# Mutating a minibinder against an anti-sigma regulatory factor

The target is an anti-sigma regulatory factor (Ser/Thr protein kinase) from Peptococcus.

Target sequence: MTAMQLYDIQDISPCIQRVMAAPQLAHACPERLNDLKLCLYELLGNALLHTTGKVILTCRFEADSVRISVRQTGAWQGEAIDGCAHCLEAGLTDENGRGLYLVRCLSDEFQYLKGSQDMRIRIQLV

Starting binder sequence: NEVEELREKWLNMKFEAHEYAFTLIVSDGKGDKEEALKKLKEKVEEIKKEHEPDNKIIIEIKEYGVLFVERLIEILEKEEEEEEEREREER

Structure prediction before any mutation:
């Protein structure tokens, strides 16, 4: 399990590069690796736009998939974080939920844990 | 400041592309899919033609914006192929 902390949009690219360099991804389908990169970029960008604290990315590598958790921290408004909750059903027409539509399409599992402000996905790599 | 300008540029590129694609995905209009794909492809070419300052972060934002829209086009085209296959199977 790998955990990284992000504070600003400038942190996104180095963070993604570290994830994509993980040796656990060496056997993955190139198309799915591109999908993983897109999901990371969208999840991290969305989280950083809506938090005043740091964002925590956690990666858990499984045999044929990767599980990603993006957790928002800091002093943010509950209503401002509702944008992540919006992507489930009613948020598809919300401008903040539109980027998460692509993430939902590309991921094999998609879950928002409202109590911990934690967006989780699983991407099948093979 | 400079960071805020980068964030706003990133949002504007993504929001415009999302607006076209997302609105048409939820519209249910059959006859509009070809027009939606045409508009998305035009948007990708517009983004590619824009010259950027020699700034690594701005260049990266543009690259991900292009990749985002291109992947969305692929998803929409695949959905159209699957719909055509299902209609064929009804026969």
């Amino acid at each position: 399990m790998t955990a990284m902390q992000l504070y600003d949009i400038q942190d996104i690219s180095p963070c993604i590069q570290r994830v994509m360099a993980a040796p656990q991804l060496a056997h993955a389908c190139p198309e799915r690796l591109n999908d993983l990169k897109l999901c990371l970029y969208e999840l991290l960008g969305n989280a950083l736009l809506h938090t005043t604290g740091k964002v925590i990315l956690t990666c858990r590598f499984e045999a044929d998939s990767v599980r990603i958790s993006v957790r928002q921290t800091g002093a943010w408004q509950g209503e401002a974080i509702d944008g992540c909750a919006h992507c489930l059903e009613a948020g598809l027409t919300d401008e903040n939920g539109r980027g998460l539509y692509l993430v939902r399409c590309l991921s094999d599992e998609f879950q928002y844990l409202k109590g911990s402000q934690d967006m989780r996905i699983r991407i099948q790599l093979v | 400041n400079e960071v805020e300008e980068l964030r706003e540029k990133w949002l504007n590129m993504k929001f415009e592309a999302h607006e076209y694609a997302f609105t048409l995905i939820v519209s249910d209009g059959k006859g509009d899919k070809e027009e939606a794909l045409k508009k998305l492809k035009e948007k990708v070419e517009e983004i590619k033609k824009e010259h950027e300052p020699d700034n690594k972060i701005i260049i990266e934002i543009k690259e991900y914006g292009v990749l985002f829209v291109e992947r969305l086009i692929e998803i929409l085209e695949k959905e159209e192929e699957e719909e055509e296959e299902r209609e064929r199977e009804e026969r």

Every structure and every change in binding described here is a computed prediction, not a measurement.

## F15A, Y64W and R71T

Problem: How does the starting binder, the first parent, respond to F15A in helix 1 with Y64W and R71T in helix 3?

Solution: The variant is predicted to be very harmful and is dropped. In the parent, F15 rests on target E95, and Y64 on target K37 and Y41. R71, although near the positive target R32, forms a salt bridge with target D35 and lies against target L38 and L106. Threonine is short and uncharged, so it could hardly do both jobs. The variant has no reliable placement, however, and no single mutation can be blamed.

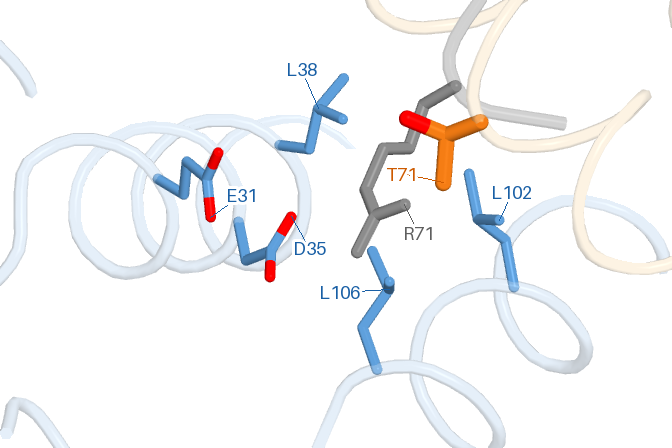
R71T near target D35, L38, L102 and L106, with the old side chain gray, the new one orange and target residues blue. Throughout, dashed lines are the polar contacts of just the one model drawn; only those that persist from model to model count as bonds in the text.

## V3E, L11A and E60Y

Problem: What follows from V3E and L11A in helix 1, together with E60Y in helix 3?

Solution: By the model, this variant is less likely to bind, so the parent stays. V3 only grazes target D8 and Q10, L11 covers target L49, and E60 hydrogen-bonds to target S13. Alanine offers less nonpolar surface, and a new glutamate could repel target D8, but these are guesses because the complex is uncertain.

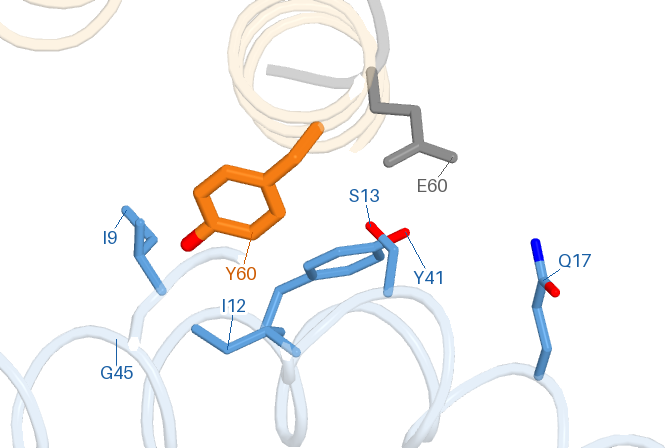
E60Y near target I9, S13 and Y41.

## H18D

Problem: What does aspartate do in place of H18 in helix 1?

Solution: The mutation is predicted to be harmless but brings no gain, and it is not kept. Like histidine, D18 sits against target R98 and G99, while binder K14 gains packing on target E42. The new negative charge is close to that same glutamate, a cost the positive target R98 may offset.

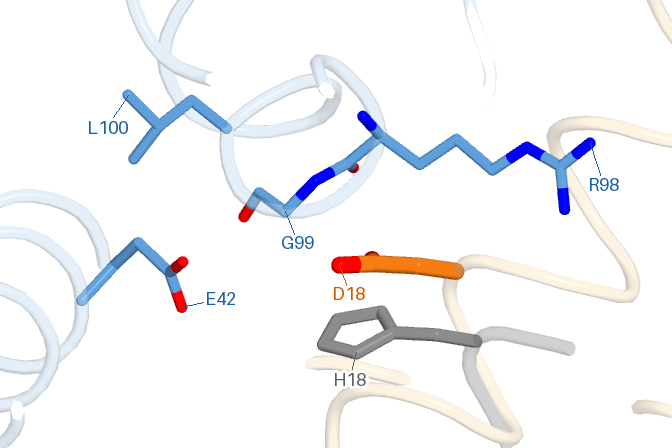
H18D near target E42, R98 and G99.

## V3K, E19G, F22E and L72R

Problem: How do V3K, E19G and F22E in helix 1 fare with L72R in helix 3?

Solution: The variant is far inferior by the score and is discarded. It gives up the E19 salt bridge to target R98 and the F22 ring that lies on target R98 and Y101. V3 and L72 make only marginal contact, the latter with target L102. Glycine can also loosen a helix, but with no dependable model of the complex, the causes cannot be separated.

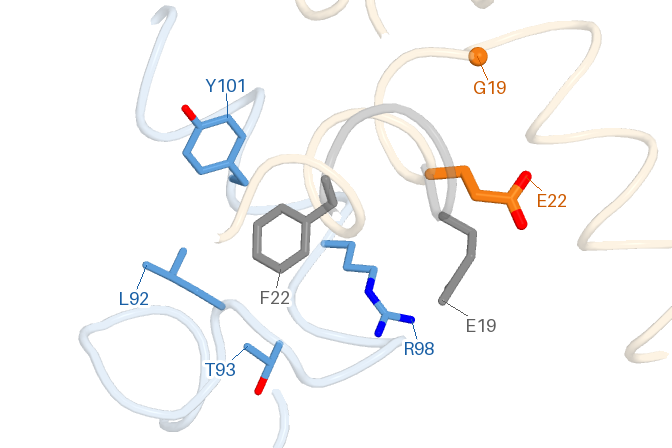
F22E and E19G, laid onto the parent's pose, near target L92, R98 and Y101.

## L11Q, I25A and I61A

Problem: What happens with L11Q and I25A in helix 1 and I61A in helix 3?

Solution: Together they are predicted to be helpful, and the variant becomes the parent. Q11 still meets target L49, A25 still meets target Y101, and A61 brushes target Y41 as isoleucine does. These unchanged contacts do not explain the gain, though they suggest that none of the three sites needs a large hydrophobic side chain.

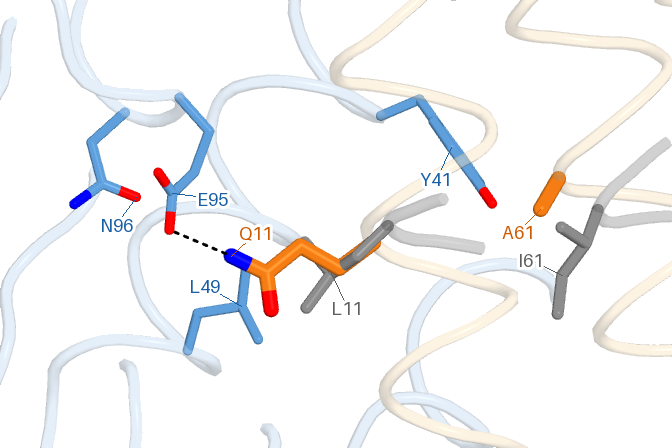
L11Q and I61A with target Y41, L49 and E95.

## A17R

Problem: What is the effect of arginine in place of A17 in helix 1?

Solution: The model makes this variant more likely to bind, and R17 is carried forward. Alanine has no consistent contact with the target, whereas arginine reaches target E42 and forms a salt bridge. Since this is the only mutation, the new charge pair is the likely reason for the gain.

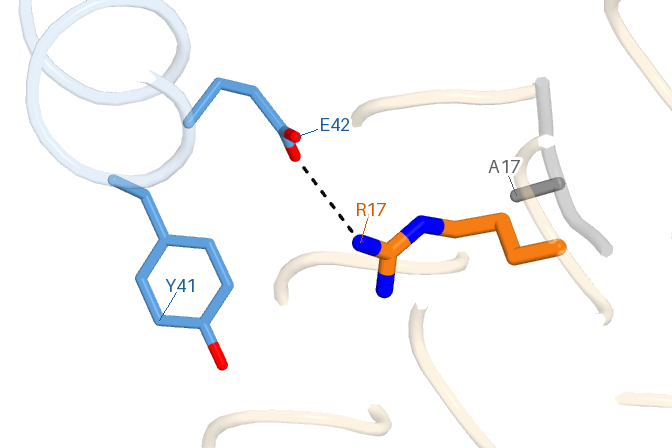
A17R beside target Y41 and E42.

## E60H

Problem: How does histidine compare with E60 in helix 3?

Solution: It is predicted to be very harmful, and the parent keeps E60. H60 preserves the hydrogen bond to target S13 and adds packing on target S13 and Y41. Binder E63 gains a salt bridge to target K37, and binder R7 and W10 gain some packing. However, R7 loses its salt bridge to target D8, W10 its hydrogen bond to target Y41, and binder Y64 its contact with target K37. The cost may lie in how these neighbors rearrange in this parent.

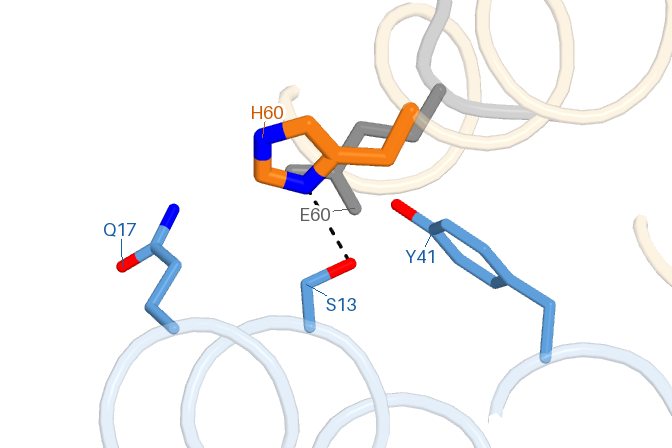
E60H near target S13, Q17 and Y41.

## Y64M

Problem: What changes when methionine replaces Y64 in helix 3?

Solution: By the score, the variant is level with the parent, which stays. M64 keeps the contacts with target K37 and Y41 and adds target L38, while binder E60 settles against target Y41. A flexible nonpolar chain apparently fills this site about as well as an aromatic ring.

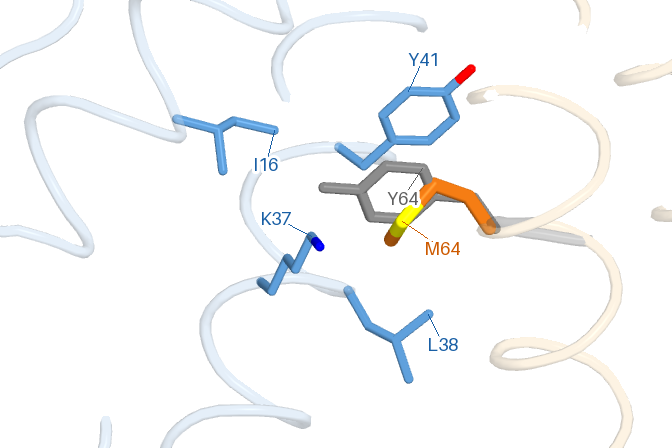
Y64M among target K37, L38 and Y41.

## R7V, F15N, E19N and R71Y

Problem: What comes of R7V, F15N and E19N in helix 1, combined with R71Y in helix 3?

Solution: This variant is much less likely to bind, by the model, and is set aside. It removes the charges behind three salt bridges: R7 to target D8, E19 to target R98, and R71 to target D35. It also removes the F15 ring from beside target E95. The combined loss is a plausible cause, though no trustworthy pose shows what the replacements do.

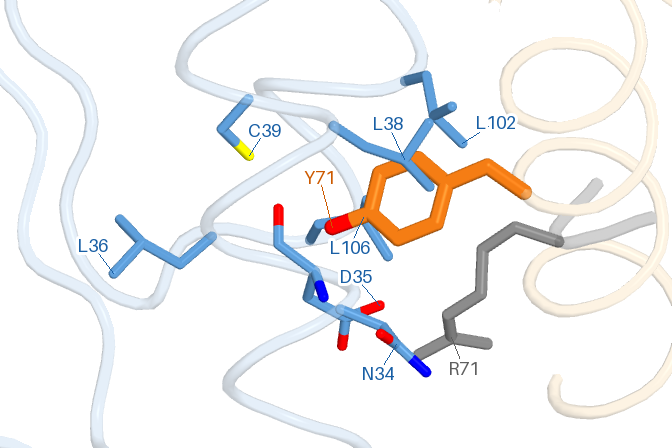
R71Y, laid onto the parent's pose, near target D35, L38, L102 and L106.

## R7E, F15N, Y64F and R71W

Problem: How does the binder take R7E and F15N in helix 1 with Y64F and R71W in helix 3?

Solution: The set is predicted to be very harmful and is not adopted. R7E reverses the charge facing target D8, and tryptophan cannot replace the R71 salt bridge to target D35. F15N shrinks the side chain at target E95, while Y64F merely removes a hydroxyl near target K37 and Y41. The charge changes are reasonable suspects, but the model cannot place this variant with confidence.

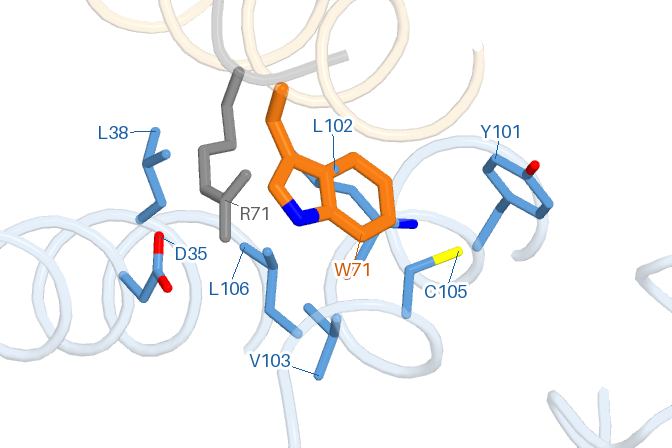
R71W, laid onto the parent's pose, near target D35, L38, L102 and L106.

## R7H, R17A, Y64I and F68N

Problem: What results from R7H and R17A in helix 1 plus Y64I and F68N in helix 3?

Solution: The variant is inferior by the score, so the parent stands. R17A undoes the helpful salt bridge to target E42. F68 spans target E42, G99 and L102, whereas the smaller, polar N68 reaches only L102. H7 trades the salt bridge to target D8 for a hydrogen bond to target Y41, and I64 retains tyrosine's partners. The binder shifts, gaining some contacts elsewhere, but its W10 loses contacts with target I9, Y41 and G45. The losses at binder positions 10, 17 and 68 probably contribute.

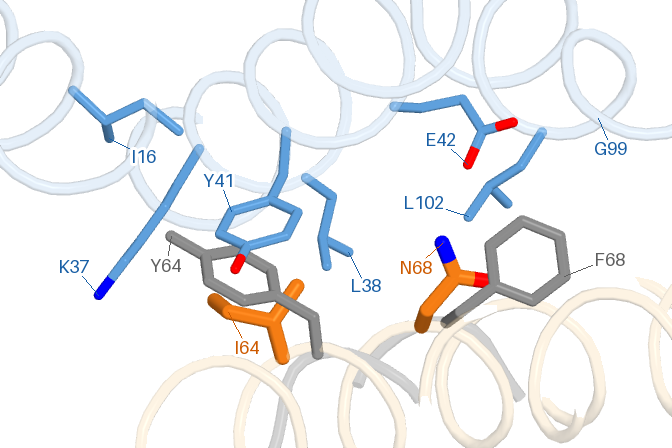
F68N and Y64I near target K37, Y41, E42 and L102.

## F15W, E60D and R71Q

Problem: What do F15W in helix 1 and E60D and R71Q in helix 3 do together?

Solution: The model rates the variant far less likely to bind, and it is dropped. F15W enlarges the ring at target E95, E60D shortens the reach toward target S13, and R71Q removes the charge paired with target D35. Each is chemically modest, yet together they leave the binder's position unresolved, so their separate effects are unknown.

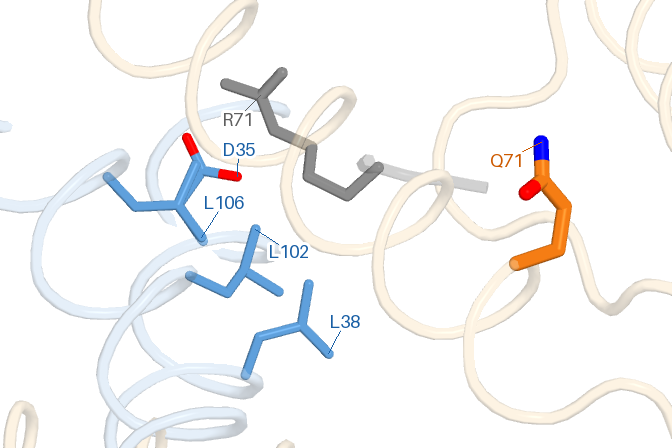
R71Q, laid onto the parent's pose, near target D35, L38, L102 and L106.

## L24A, I57T, E60H and E79H

Problem: How does L24A in helix 1 fare alongside I57T, E60H and E79H in helix 3?

Solution: The combination is predicted to be helpful and becomes the parent. A24 comes just within reach of target Y101, T57 keeps target I9 and Q10, and H79 makes no lasting contact. H60 hydrogen-bonds to target S13 and packs against it. Elsewhere, binder K14 exchanges its salt bridge to target E42 for a hydrogen bond to target N46. Binder D28 gains a hydrogen bond to target Y101, and binder I75 meets target C105. E60H alone is predicted to be very harmful, so its effect seems to depend on the accompanying mutations.

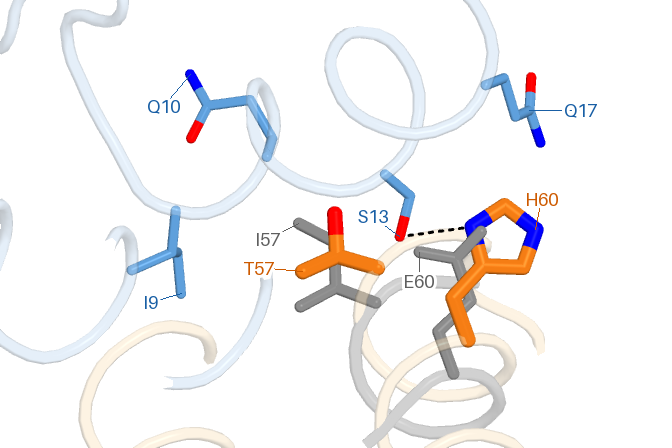
I57T and E60H near target I9, Q10 and S13.

## K14H, H18D, A25T and R71N

Problem: What is the outcome of K14H, H18D and A25T in helix 1 with R71N in helix 3?

Solution: By the score, this variant is far inferior, and the parent is retained. In the parent, K14 hydrogen-bonds to target N46, H18 to target E42, and R71 pairs with target D35, while A25 rests on target Y101. Changing all four may disrupt both helices' contacts at once, although no reliable complex emerges to show it.

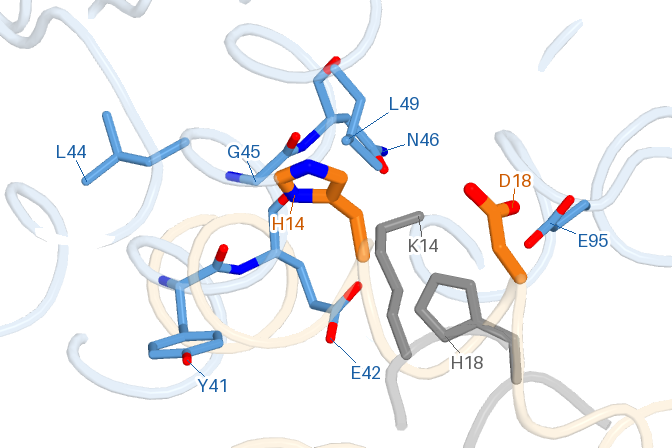
H18D and K14H, laid onto the parent's pose, near target E42, N46, L49 and E95.

## F22N, D28K, Y64M and I75V

Problem: What happens with F22N in helix 1, D28K in the following loop, and Y64M and I75V in helix 3?

Solution: These mutations are predicted to be harmful as a group and are not kept. F22 covers target L92 and R98, but N22 only skims R98. K28 loses the hydrogen bond to target Y101. M64 packs on target K37, L38 and Y41 without tyrosine's hydrogen bonds, and V75 still touches target C105. Y64M alone is harmless in an earlier parent, so suspicion falls more on binder positions 22 and 28.

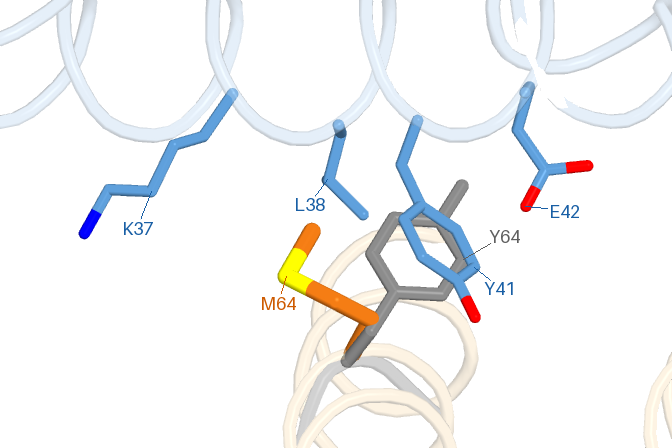
Y64M beside target K37, L38, Y41 and E42.

## H18D

Problem: What does H18D alone do in the current parent?

Solution: Here it makes the binder less likely to bind, by the model, and H18 stays. Histidine now hydrogen-bonds to target E42 and the backbone of target E95, and lies against target R98 and G99. Aspartate loses all of this and puts a like charge near target E42. Binder K14 returns from target N46 to E42, and binder A25 and D28 lose target Y101. The same mutation probably costs more than before because histidine does more in this parent.

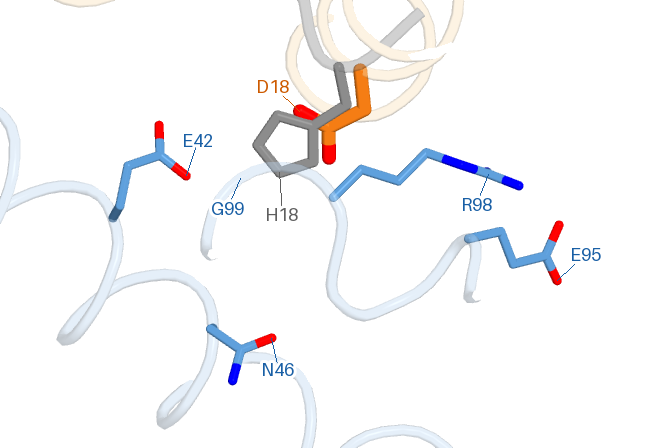
H18D near target E42, E95, R98 and G99.

## Y64R

Problem: How does arginine serve in place of Y64 in helix 3?

Solution: The prediction is that it is very harmful, so it is rejected. Y64 packs on target L38, Y41 and E42, with hydrogen bonds to E42 and the L38 backbone. The variant has no convincing pose. Since methionine is tolerated here, the trouble is probably a positive charge in a largely nonpolar site near target K37, more than the loss of the ring.

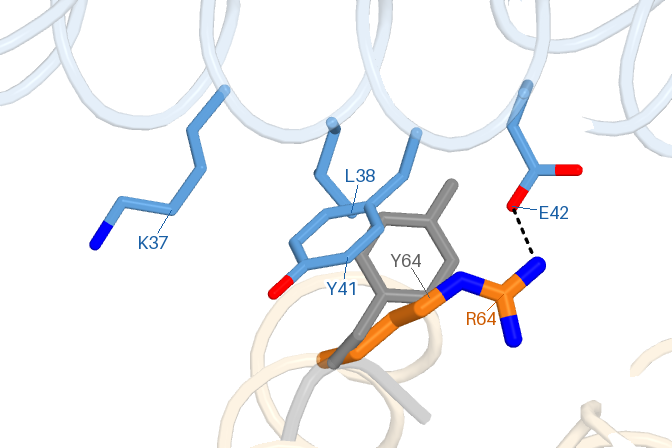
Y64R near target K37, L38, Y41 and E42.

## R7E, R71Y, L72E and I75L

Problem: What follows from R7E in helix 1 with R71Y, L72E and I75L in helix 3?

Solution: The variant is much less likely to bind, by the model, and the parent remains. The arginines that pair with target D8 and D35 are both gone. L72E introduces a charge where leucine lies on target Y101 and L102, and I75L reshapes the side chain at target C105. Lost charge pairs and a poorly placed acid could both matter, but the pose is too uncertain to tell.

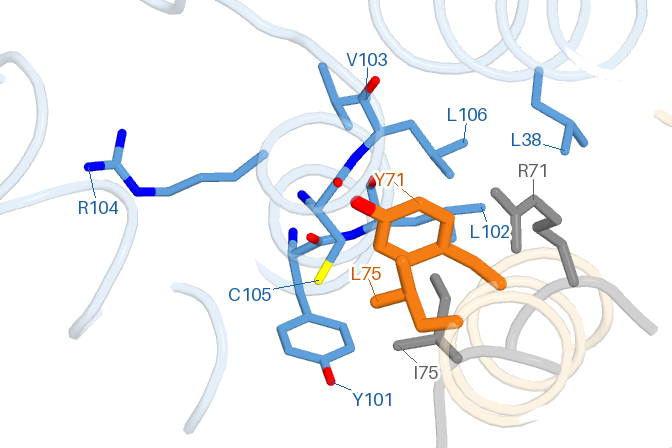
R71Y and I75L, laid onto the parent's pose, near target L38, L102, C105 and L106.

## L6T, R7H, Y64M and L67M

Problem: What is the effect of L6T and R7H in helix 1 with Y64M and L67M in helix 3?

Solution: This variant is superior by the score and replaces the parent. T6, like leucine, only brushes target I9. H7 turns the salt bridge with target D8 into a hydrogen bond and packs on target D8 and I9. M64 covers target K37, L38 and Y41, and M67 lies against target N34 and L38, where leucine hardly makes contact. Binder H60 gains packing on target Y41 but loses its hydrogen bond to target S13. Fuller packing around target L38 may explain the gain, though no mutation can be credited alone.

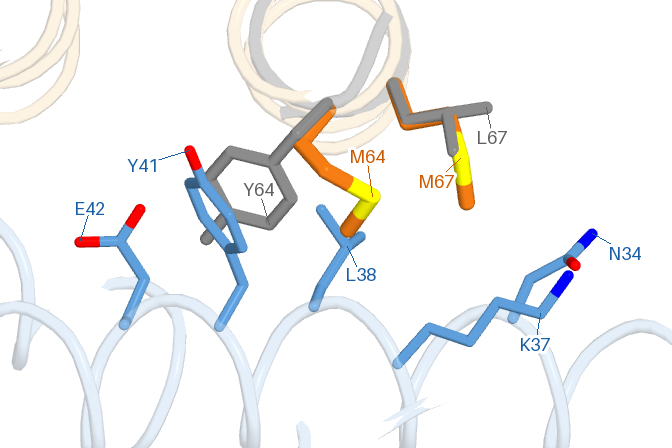
Y64M and L67M near target N34, K37, L38 and Y41.

## The overall best design

The last variant is the best. It is far superior to the start by the score, and its interface is predicted with confidence. It carries L6T, R7H, L11Q, A17R, L24A, I25A, I57T, E60H, I61A, Y64M, L67M and E79H.

Final binder sequence: NEVEETHEKWQNMKFERHEYAFTAAVSDGKGDKEEALKKLKEKVEEIKKEHEPDNKTIIHAKEMGVMFVERLIEILEKHEEEEEEREREER

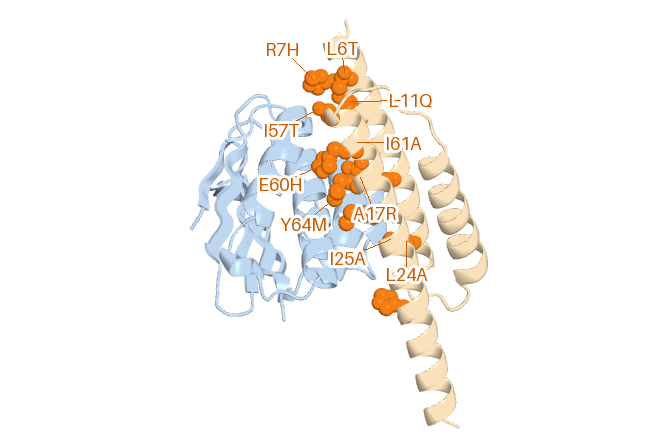
The whole final complex, with the target pale blue, the binder pale orange and side chains that differ from the start as orange spheres.

## What this target wants from a binder

Along binder helix 1, the predictions favor polar partners for the target's charged residues. Arginine at 17 and histidine at 18 engage target E42, and both have support from single mutations. Arginine or histidine at 7 meets target D8, and E19 pairs with target R98. Binder W10 supplies a large ring for target I9, Y41, G45 and L49, while binder F22, A25 and D28 cover target L92 and Y101.

Along helix 3, the predictions favor nonpolar packing: methionine or tyrosine at 64, with M67, F68, L72 and I75, against target L38, Y41, L102 and C105. Binder R71 combines packing with a salt bridge to target D35. Every variant that replaces it is predicted to be very harmful, although it is never changed alone.

The predictions argue against arginine at binder position 64, aspartate at 18 once histidine bonds to target E42, and removing several salt bridges together. More tentatively, they disfavor small polar residues at 22 and 68 and charges at 72. Histidine at 60 is favored only in combination, so a mutation needs judging afresh in each new parent.